# Nanobody substitutions against ribosomal protein L22

The starting design is a 121-residue nanobody (VHH) with no well-defined modelled position on its target, the 50S ribosomal protein L22 of Candidatus Phycorickettsia trachydisci. All structures and outcomes here come from structure prediction, and none is measured.

Target sequence: MTMDQELVRASSRMIKTTTRKLGLMATTIRGMKVAEAEKFLSFSPRQNLALQVKKCLSSAIANAQNNFGLDIDTLFVQTVSVGKGAAFKRFVARGRGKAASITRNFSNLYITLGKKE

Starting nanobody: QVQLQESGGGLVQPGGSLRLSCAASGRLSSDYAMSWFRQAPGKEREFVAVAYSIYGFTFYADSVQGRFTVSRDDAKNTVYLQMNSLKPEDTAVYYCAITNGPDSYGPYDYWGQGTQVTVSA

In silico complex, binder last:
């Protein structure tokens, strides 16, 4: 019997970033204990992005505690997945009547927690 | 394709030092993260350290903070792990892993085969 250990998971959608940027940040925490992952995200130089990852991680932790009664000290980041979300082009005015095109990219983040033996 | 080769492992007495190398062959993107993990017999693999190619940012597990240092030589596509003040609990197979971003399957794009570090009296 293995329901993927009833994986304790959370997701965050429509994060304002590319999959490349989010992936570099998010995949680093795979394999870390939850406390190490939170510490890493708190000290990351990309604070806004790290906050989005940390919010998703915190949701997974809360799910583990609330839904399964698991001790946070036994939890580690088992998987991290990043998916491409929406992308939008926008035109913004620049001085002297010019416009420039910018692309706003969104990504989705999925985290599962595992339990150490 | 990127291939990783760890080297520098061996047997050392407590308090000693070793320097591990992880050489990458093939093309790395300008933005990558390289991590070191270790796995002791009968235990799960655990995080040791990470270095990004950008930001000048490194991060270490609490168990090695202050004793281990990660550095990079981008000209050689090589990352080093300097391990000082080694303890018996540092005995493990050490792996390096690199990600160029989320384009590949899995949390890290490439893994080395590992190098054994043994710390014993």
């Amino acid at each position: 019997m293995t329901m993927d250990q009833e994986l304790v998971r959370a997701s965050s959608r429509m994060i304002k970033t590319t999959t490349r940027k989010l992936g570099l940040m998010a995949t680093t925490i795979r394999g870390m204990k939850v406390a190490e992952a939170e510490k890493f995200l708190s000290f990351s130089p990309r604070q806004n992005l790290a906050l989005q990852v940390k919010k998703c991680l915190s949701s997974a932790i809360a799910n583990a505690q609330n839904n399964f009664g698991l001790d946070i000290d036994t939890l580690f980041v088992q998987t991290v997945s990043v998916g491409k979300g929406a992308a939008f082009k926008r035109f913004v005015a620049r001085g002297r009547g010019k416009a420039a095109s910018i692309t706003r990219n969104f990504s989705n983040l999925y985290i599962t927690l595992g339990k150490k033996e | 394709q990127v291939q990783l080769q760890e080297s520098g492992g061996g047997l050392v007495q407590p308090g000693g030092s070793l320097r591990l190398s992880c050489a990458a062959s093939g093309r790395l993107s300008s933005d990558y993260a390289m991590s070191w993990f270790r796995q002791a017999p009968g235990k799960e693999r655990e995080f040791v350290a990470v270095a990004y190619s950008i930001y000048g940012f490194t991060f270490y597990a609490d168990s090695v903070q202050g004793r281990f240092t990660v550095s990079r030589d981008d000209a050689k596509n090589t990352v080093y792990l300097q391990m000082n003040s080694l303890k018996p609990e540092d005995t493990a197979v050490y792996y390096c892993a690199i990600t160029n971003g989320p384009d590949s399957y899995g949390p890290y794009d490439y893994w080395g085969q590992g190098t054994q570090v043994t710390v014993s009296a």

Residues are numbered sequentially along each chain, not by an antibody scheme. Every substitution is in the nanobody. Each mutant is made from, and compared with, the best design so far, called the incumbent.

Mutant 1. Phe57Ser + Pro102Ala removes an aromatic ring from CDR2 and a backbone restraint from CDR3. Neither old residue has assignable contacts, since the starting design has no settled position. The mutant scores below the start and is dropped. It is not placed reliably either, so contacts cannot explain the loss or divide it between the substitutions.

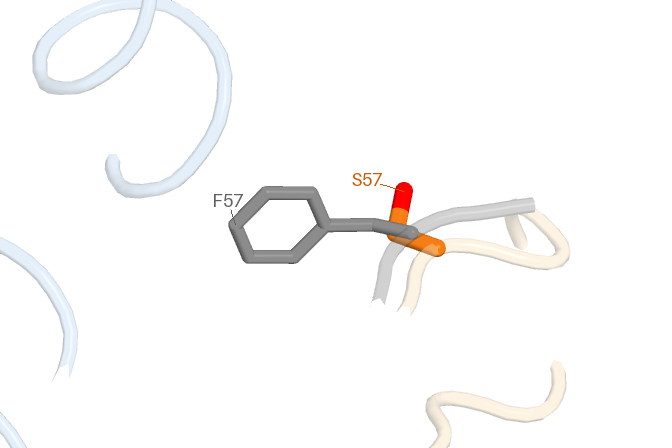
Phe57Ser, with no target residue near enough to draw; close-ups show the old side chain in gray, the new one in orange and target residues in blue. Dashes in these pictures mark polar contacts in a single prediction; the text follows the consensus of the predictions, so the two can differ.

Mutant 2. Tyr55Trp enlarges an aromatic residue in CDR2, again with no known partners beforehand. It scores above the start and becomes the incumbent. The nanobody now takes a definite position, with Trp55 against target Leu24 and Met25 on a helix and Arg46 in a loop. The broad indole probably covers these nonpolar side chains and the arginine's aliphatic stem well enough to anchor the complex.

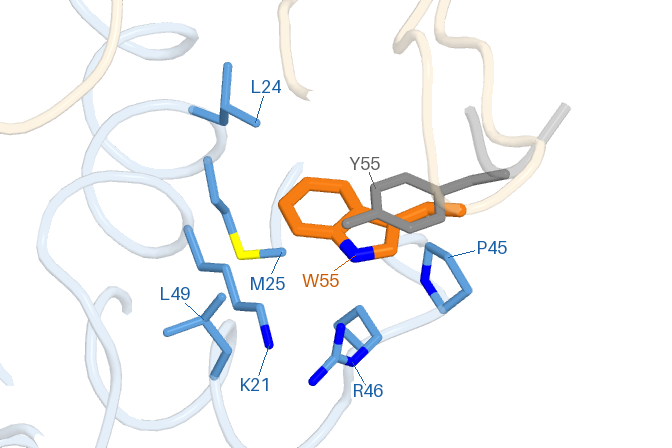
Tyr55Trp with target Lys21, Leu24, Met25, Pro45, Arg46 and Leu49.

Mutant 3. Asp31Tyr replaces a small CDR1 acid that grazes target Arg20 and Leu24. The result falls far below the incumbent, and the model can no longer place the nanobody reliably. Tyrosine may be too bulky here, and it also gives up a negative charge suited to the nearby arginine.

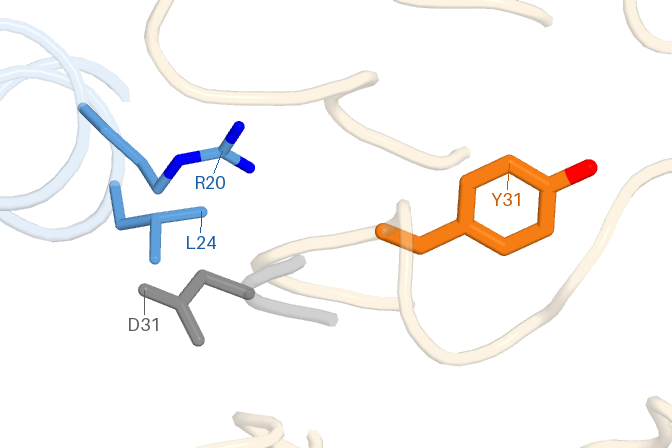
Asp31Tyr with target Arg20 and Leu24.

Mutant 4. Ser104Pro stiffens CDR3 at a residue that just brushes Val82 on a target strand. The mutant scores level with the incumbent and is not kept. Proline makes no consistent contact with the target, which suggests that the serine's contact contributes little.

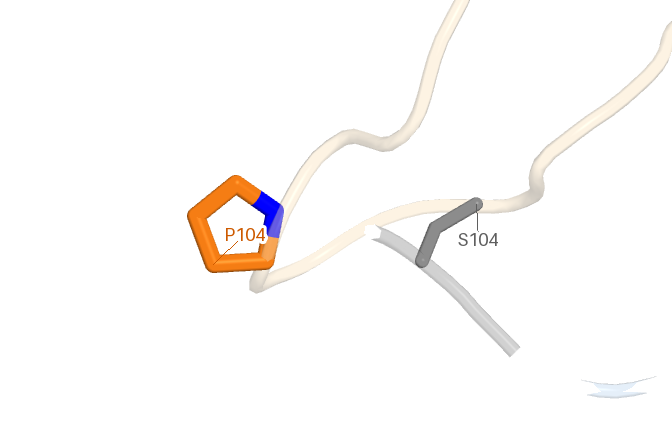
Ser104Pro, with no target residue near enough to draw.

Mutant 5. Phe57Gln puts a flexible amide in place of a CDR2 ring that lies against target Phe40, Phe43, Ser44 and Pro45, where a helix runs into a loop. It scores far below the incumbent. The complex loses its defined arrangement, probably because a polar side chain is a poor cover for this largely nonpolar patch.

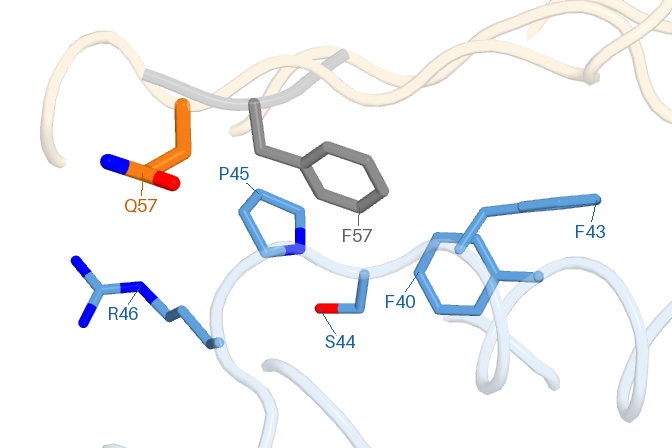
Phe57Gln with target Phe40, Phe43, Ser44, Pro45 and Arg46.

Mutant 6. Phe57Leu exchanges the same ring, on the same target patch, for a branched hydrophobic side chain. This too lands far below the incumbent, with no dependable placement. Hydrophobicity alone seems insufficient: the target's phenylalanines and proline apparently favor the reach and flat face of an aromatic ring.

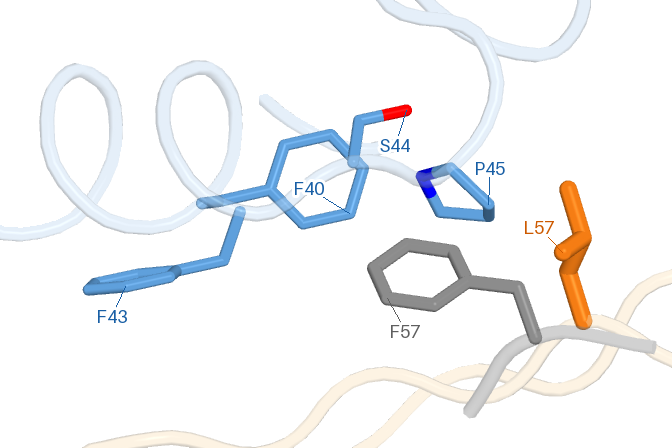
Phe57Leu with target Phe40, Phe43, Ser44 and Pro45.

Mutant 7. Ser30Asn lengthens a polar CDR1 residue that has no regular partner on the target. The score is essentially unchanged, and the incumbent stays. Asn30 skims target Arg20, while the nanobody's Asp31 gains a salt bridge to that arginine. Such contacts at the edge of a site may be worth little because they compete with water.

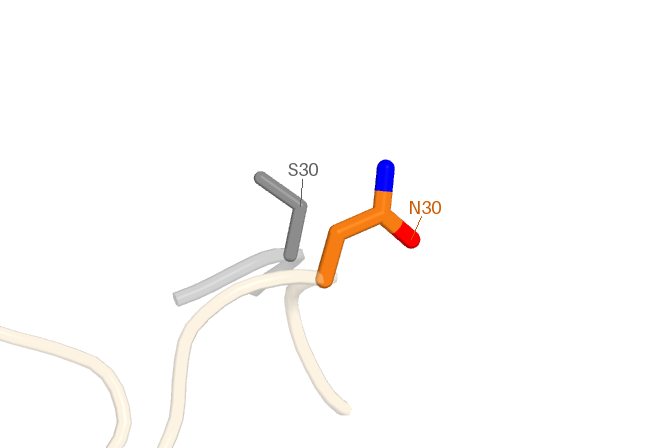
Ser30Asn, with no target residue near enough to draw.

Mutant 8. Phe59Glu + Asp103Glu changes two loops. In CDR2, Phe59 rests on target Met32, Lys39 and Phe40; in CDR3, Asp103 hydrogen-bonds to target Thr19. The pair scores far below the incumbent and leaves the nanobody's position uncertain. A charge on Phe59's mostly nonpolar footprint is a plausible cause, despite the nearby lysine, but the longer acid at 103 could also contribute.

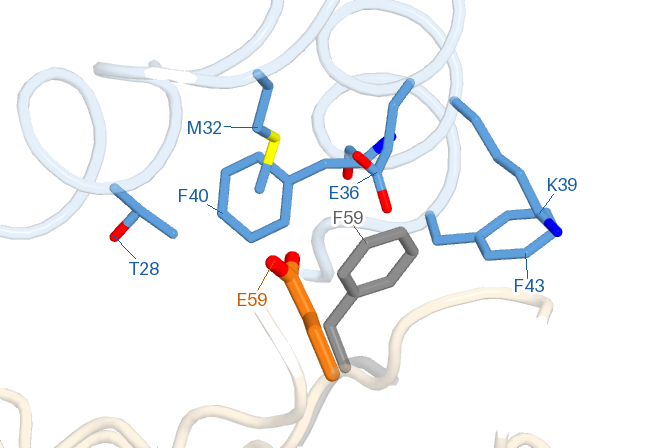
Phe59Glu with target Thr28, Met32, Glu36, Lys39, Phe40 and Phe43.

Mutant 9. Phe59Asn alone swaps the ring that meets target Met32, Lys39 and Phe40 for a small neutral amide. The mutant comes in far below the incumbent, with no clear docking position. Changing this residue is therefore enough to disrupt the model, even without adding a charge, probably through lost nonpolar contact.

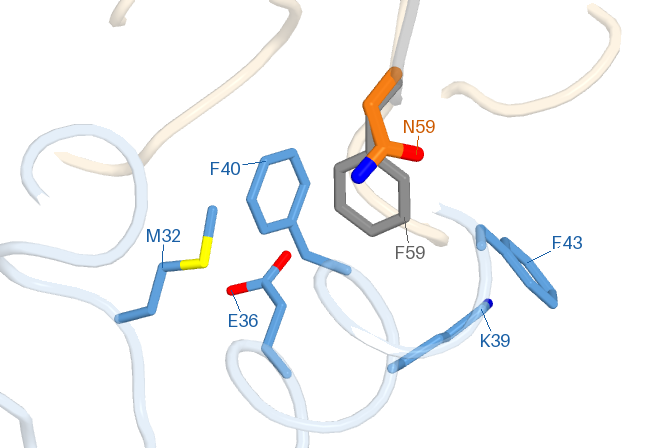
Phe59Asn with target Met32, Glu36, Lys39, Phe40 and Phe43.

Mutant 10. Phe59Val offers those same target residues a short hydrophobic side chain. It also scores far below the incumbent and fails to settle on the target. Valine probably cannot span the surface that phenylalanine covers. Together, the variants at 59 suggest a need for size as well as nonpolar character.

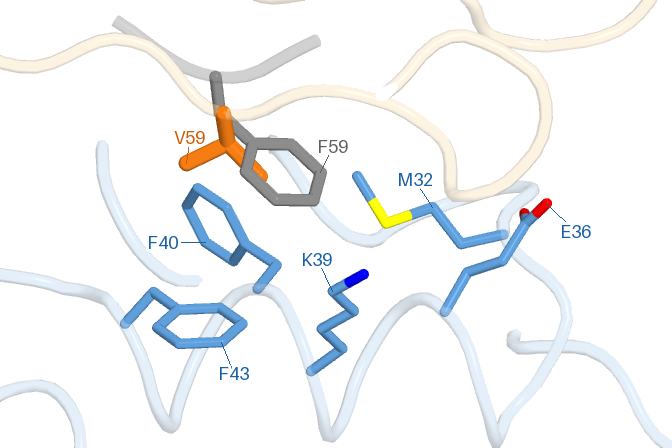
Phe59Val with target Met32, Glu36, Lys39, Phe40 and Phe43.

Mutant 11. Tyr105Phe removes the hydroxyl from a CDR3 ring lying over target Gly83. It scores about even with the incumbent and is set aside. Phe105 keeps the glycine contact, so the hydroxyl appears dispensable. Elsewhere, nanobody Asp31 pairs with target Arg20 and nanobody Phe47 meets target Glu36, without net benefit.

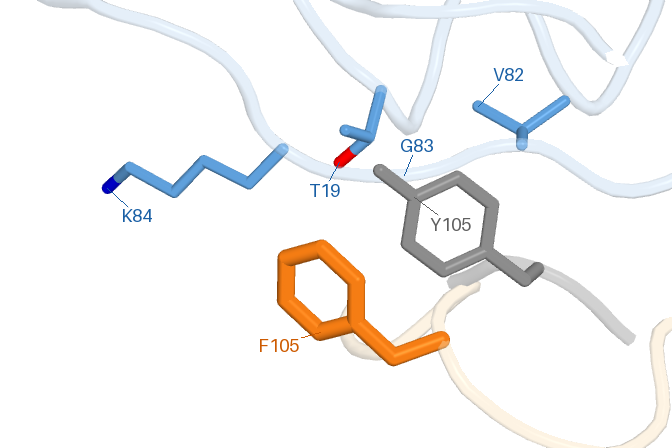
Tyr105Phe with target Thr19, Val82, Gly83 and Lys84.

Mutant 12. Phe57Tyr adds a hydroxyl to the CDR2 ring that lies against target Phe40, Phe43, Ser44 and Pro45. This mutant scores above the incumbent and replaces it, carrying Trp55 along. Tyr57 retains all of those contacts and adds a hydrogen bond to the backbone of target Phe40. The likely advantage is that it preserves the ring that glutamine and leucine lack while supplying a well-placed polar group.

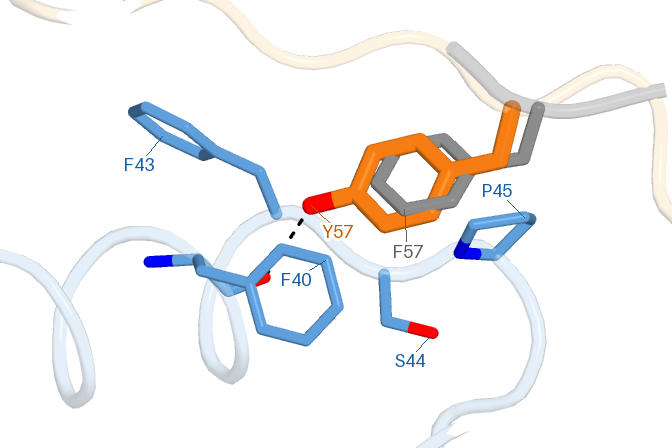
Phe57Tyr with target Phe40, Phe43, Ser44 and Pro45.

Mutant 13. Tyr52Gln + Tyr57Arg replaces two CDR2 rings. Tyr52 contacts target Leu24 and Phe40 and hydrogen-bonds to target Thr28, while Tyr57 holds the patch from target Phe40 to Pro45. The score drops far below the incumbent's, and the model finds no trustworthy arrangement. Losing the ring at 57 fits the earlier results there, but the effect of Gln52 cannot be separated out.

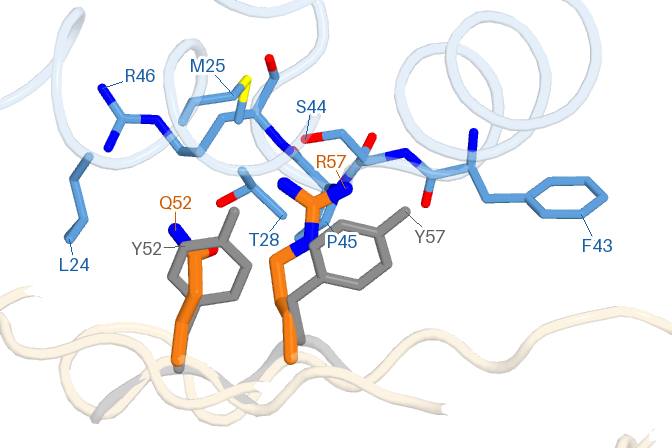
Tyr52Gln + Tyr57Arg with target Leu24, Met25, Thr28, Phe43, Ser44, Pro45 and Arg46.

Mutant 14. Thr99Lys introduces a long, positive side chain in CDR3, where threonine makes slight contact with Thr27 on a target helix. It scores far below the incumbent, and the nanobody's placement becomes unreliable. The lost contact seems too minor to explain this. Lysine may instead crowd the site or bring an unwelcome charge to a target rich in basic residues.

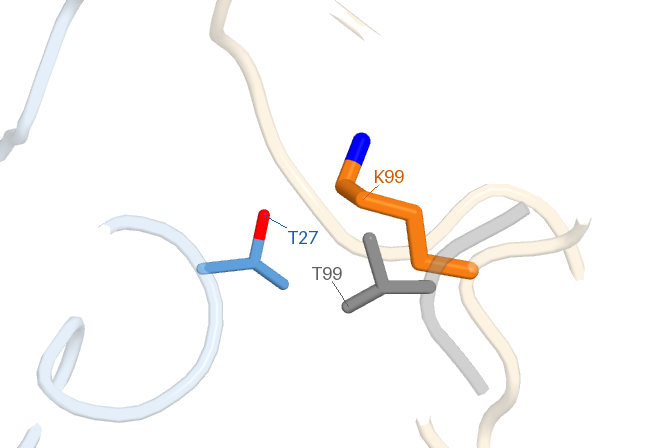
Thr99Lys with target Thr27.

Mutant 15. Tyr52Ile + Gly101Pro alters CDR2 and CDR3 together. Tyr52 sits on target Leu24 and Phe40 with its hydrogen bond to target Thr28, and Gly101 has no lasting target contact. The pair scores above the incumbent and takes over. Ile52 keeps the Leu24 and Phe40 contacts without the hydrogen bond, and Pro101 now meets target Arg20 and Leu24. Nanobody Phe37 also reaches target Gly31, and nanobody Val50 reaches target Phe40. A smaller residue at 52 may allow a closer fit, and proline may steady CDR3 while adding surface, but neither can be credited alone.

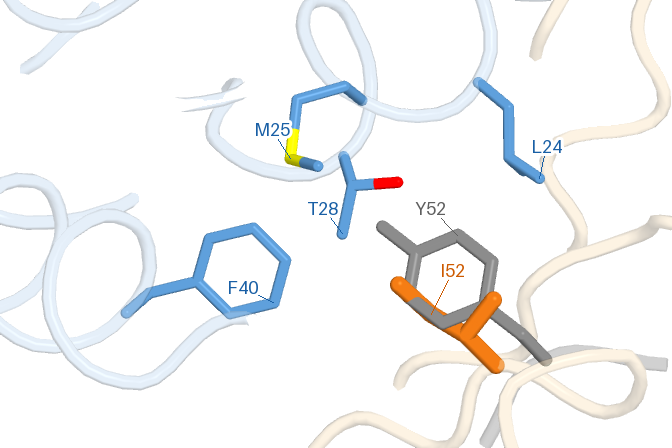
Tyr52Ile with target Leu24, Met25, Thr28 and Phe40.

Mutant 16. Thr99Lys is made in the new incumbent, where the threonine lightly touches target Leu24, Thr27 and Thr28. Once more it scores far below its parent. This time the complex stays defined, with Lys99 against Thr27 but no longer touching Leu24 or Thr28. Large losses in both backgrounds suggest that lysine's length or charge suits this spot poorly, though the contacts do not show which.

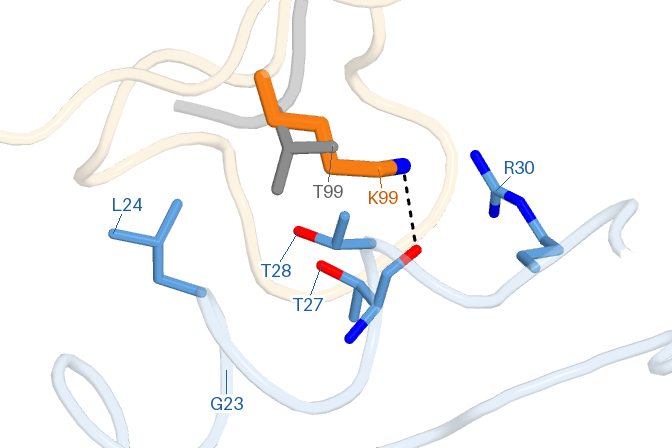
Thr99Lys with target Gly23, Leu24, Thr27, Thr28 and Arg30.

Mutant 17. Trp55Phe shrinks the CDR2 aromatic that now covers target Leu24, Met25, Arg46 and Leu49. The mutant scores below the incumbent, so tryptophan stays. Phe55 touches the same residues; in addition, the backbone of nanobody Arg45 hydrogen-bonds to target Lys116 and nanobody Ile52 meets target Thr28. The list of partners thus does not explain the loss. Since tryptophan also outscores tyrosine here, its larger ring system probably covers the patch more fully.

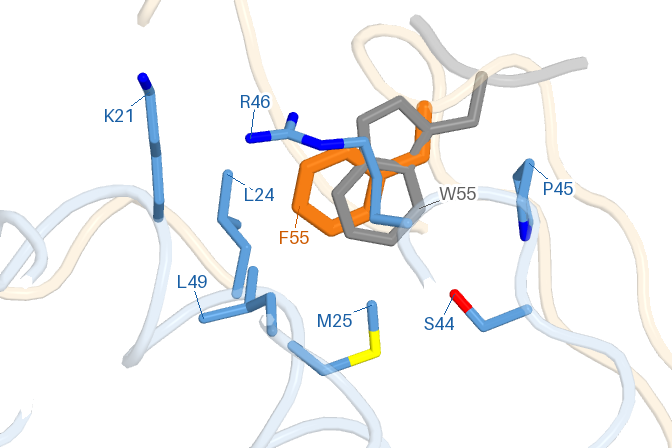
Trp55Phe with target Lys21, Leu24, Met25, Ser44, Pro45, Arg46 and Leu49.

Mutant 18. Asp103Phe trades a CDR3 acid, now only grazing target Arg20, for an aromatic ring. It scores neither clearly above nor below the incumbent and is not adopted. Phe103 lies against target Arg20, Gly23 and Leu24, and the backbone of nanobody Arg45 again bonds to target Lys116. The added nonpolar contact may merely offset the loss of an acid near an arginine.

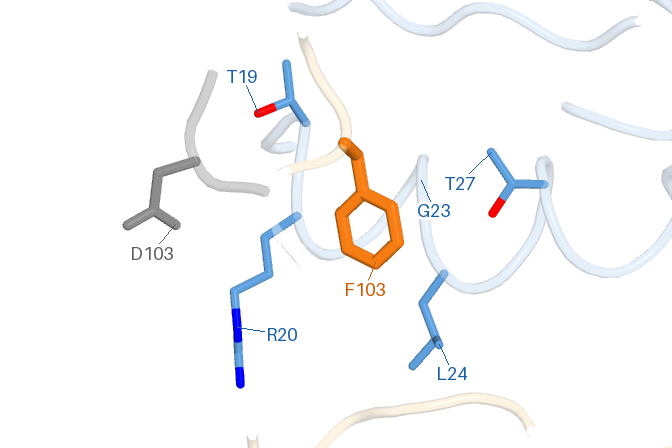
Asp103Phe with target Thr19, Arg20, Gly23, Leu24 and Thr27.

The best design overall is mutant 15, which carries Tyr52Ile + Tyr55Trp + Phe57Tyr + Gly101Pro. It scores far above the start, although its predicted interface is only moderately confident.

Final nanobody: QVQLQESGGGLVQPGGSLRLSCAASGRLSSDYAMSWFRQAPGKEREFVAVAISIWGYTFYADSVQGRFTVSRDDAKNTVYLQMNSLKPEDTAVYYCAITNPPDSYGPYDYWGQGTQVTVSA

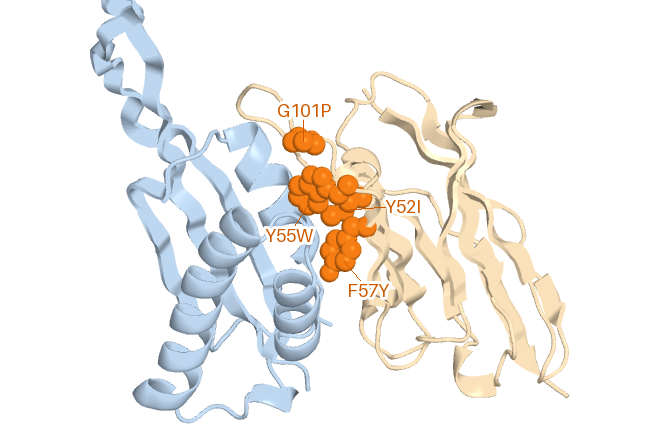
The whole final complex, with the target in pale blue, the nanobody in pale orange and the side chains that differ from the start as orange spheres.

The predictions favor a binder that covers the target's nonpolar helical surface around Leu24 and Phe40, chiefly with aromatic residues in CDR2. Position 55 does best with tryptophan, against target Leu24, Met25, Arg46 and Leu49. Position 57 needs a ring over target Phe40, Phe43, Ser44 and Pro45, preferably tyrosine with its hydrogen bond to the target backbone. Position 59 favors phenylalanine, which in the final model lies against target Glu36, Lys39 and Phe40.

Smaller nonpolar residues fill in around these rings. The nanobody's Val50, Ile52, Ile54 and Pro101 between them cover target Arg20, Leu24, Thr28 and Phe40, with Ile52 and Pro101 supported only as a pair. Framework Phe37 and Phe47 meet the target loop at Gly31 and Met32. Nanobody Asp31 forms a salt bridge with target Arg20, as does nanobody Asp62 with target Lys39, though the latter is untested by substitution.

The predictions disfavor smaller rings at 55, nonaromatic replacements at 57 or 59, tyrosine at 31 and lysine at 99. The single substitutions tried at 30, 103, 104 and 105 make little difference even when they add contacts, so the modelled fit appears to depend most on the size and shape of the central aromatic side chains.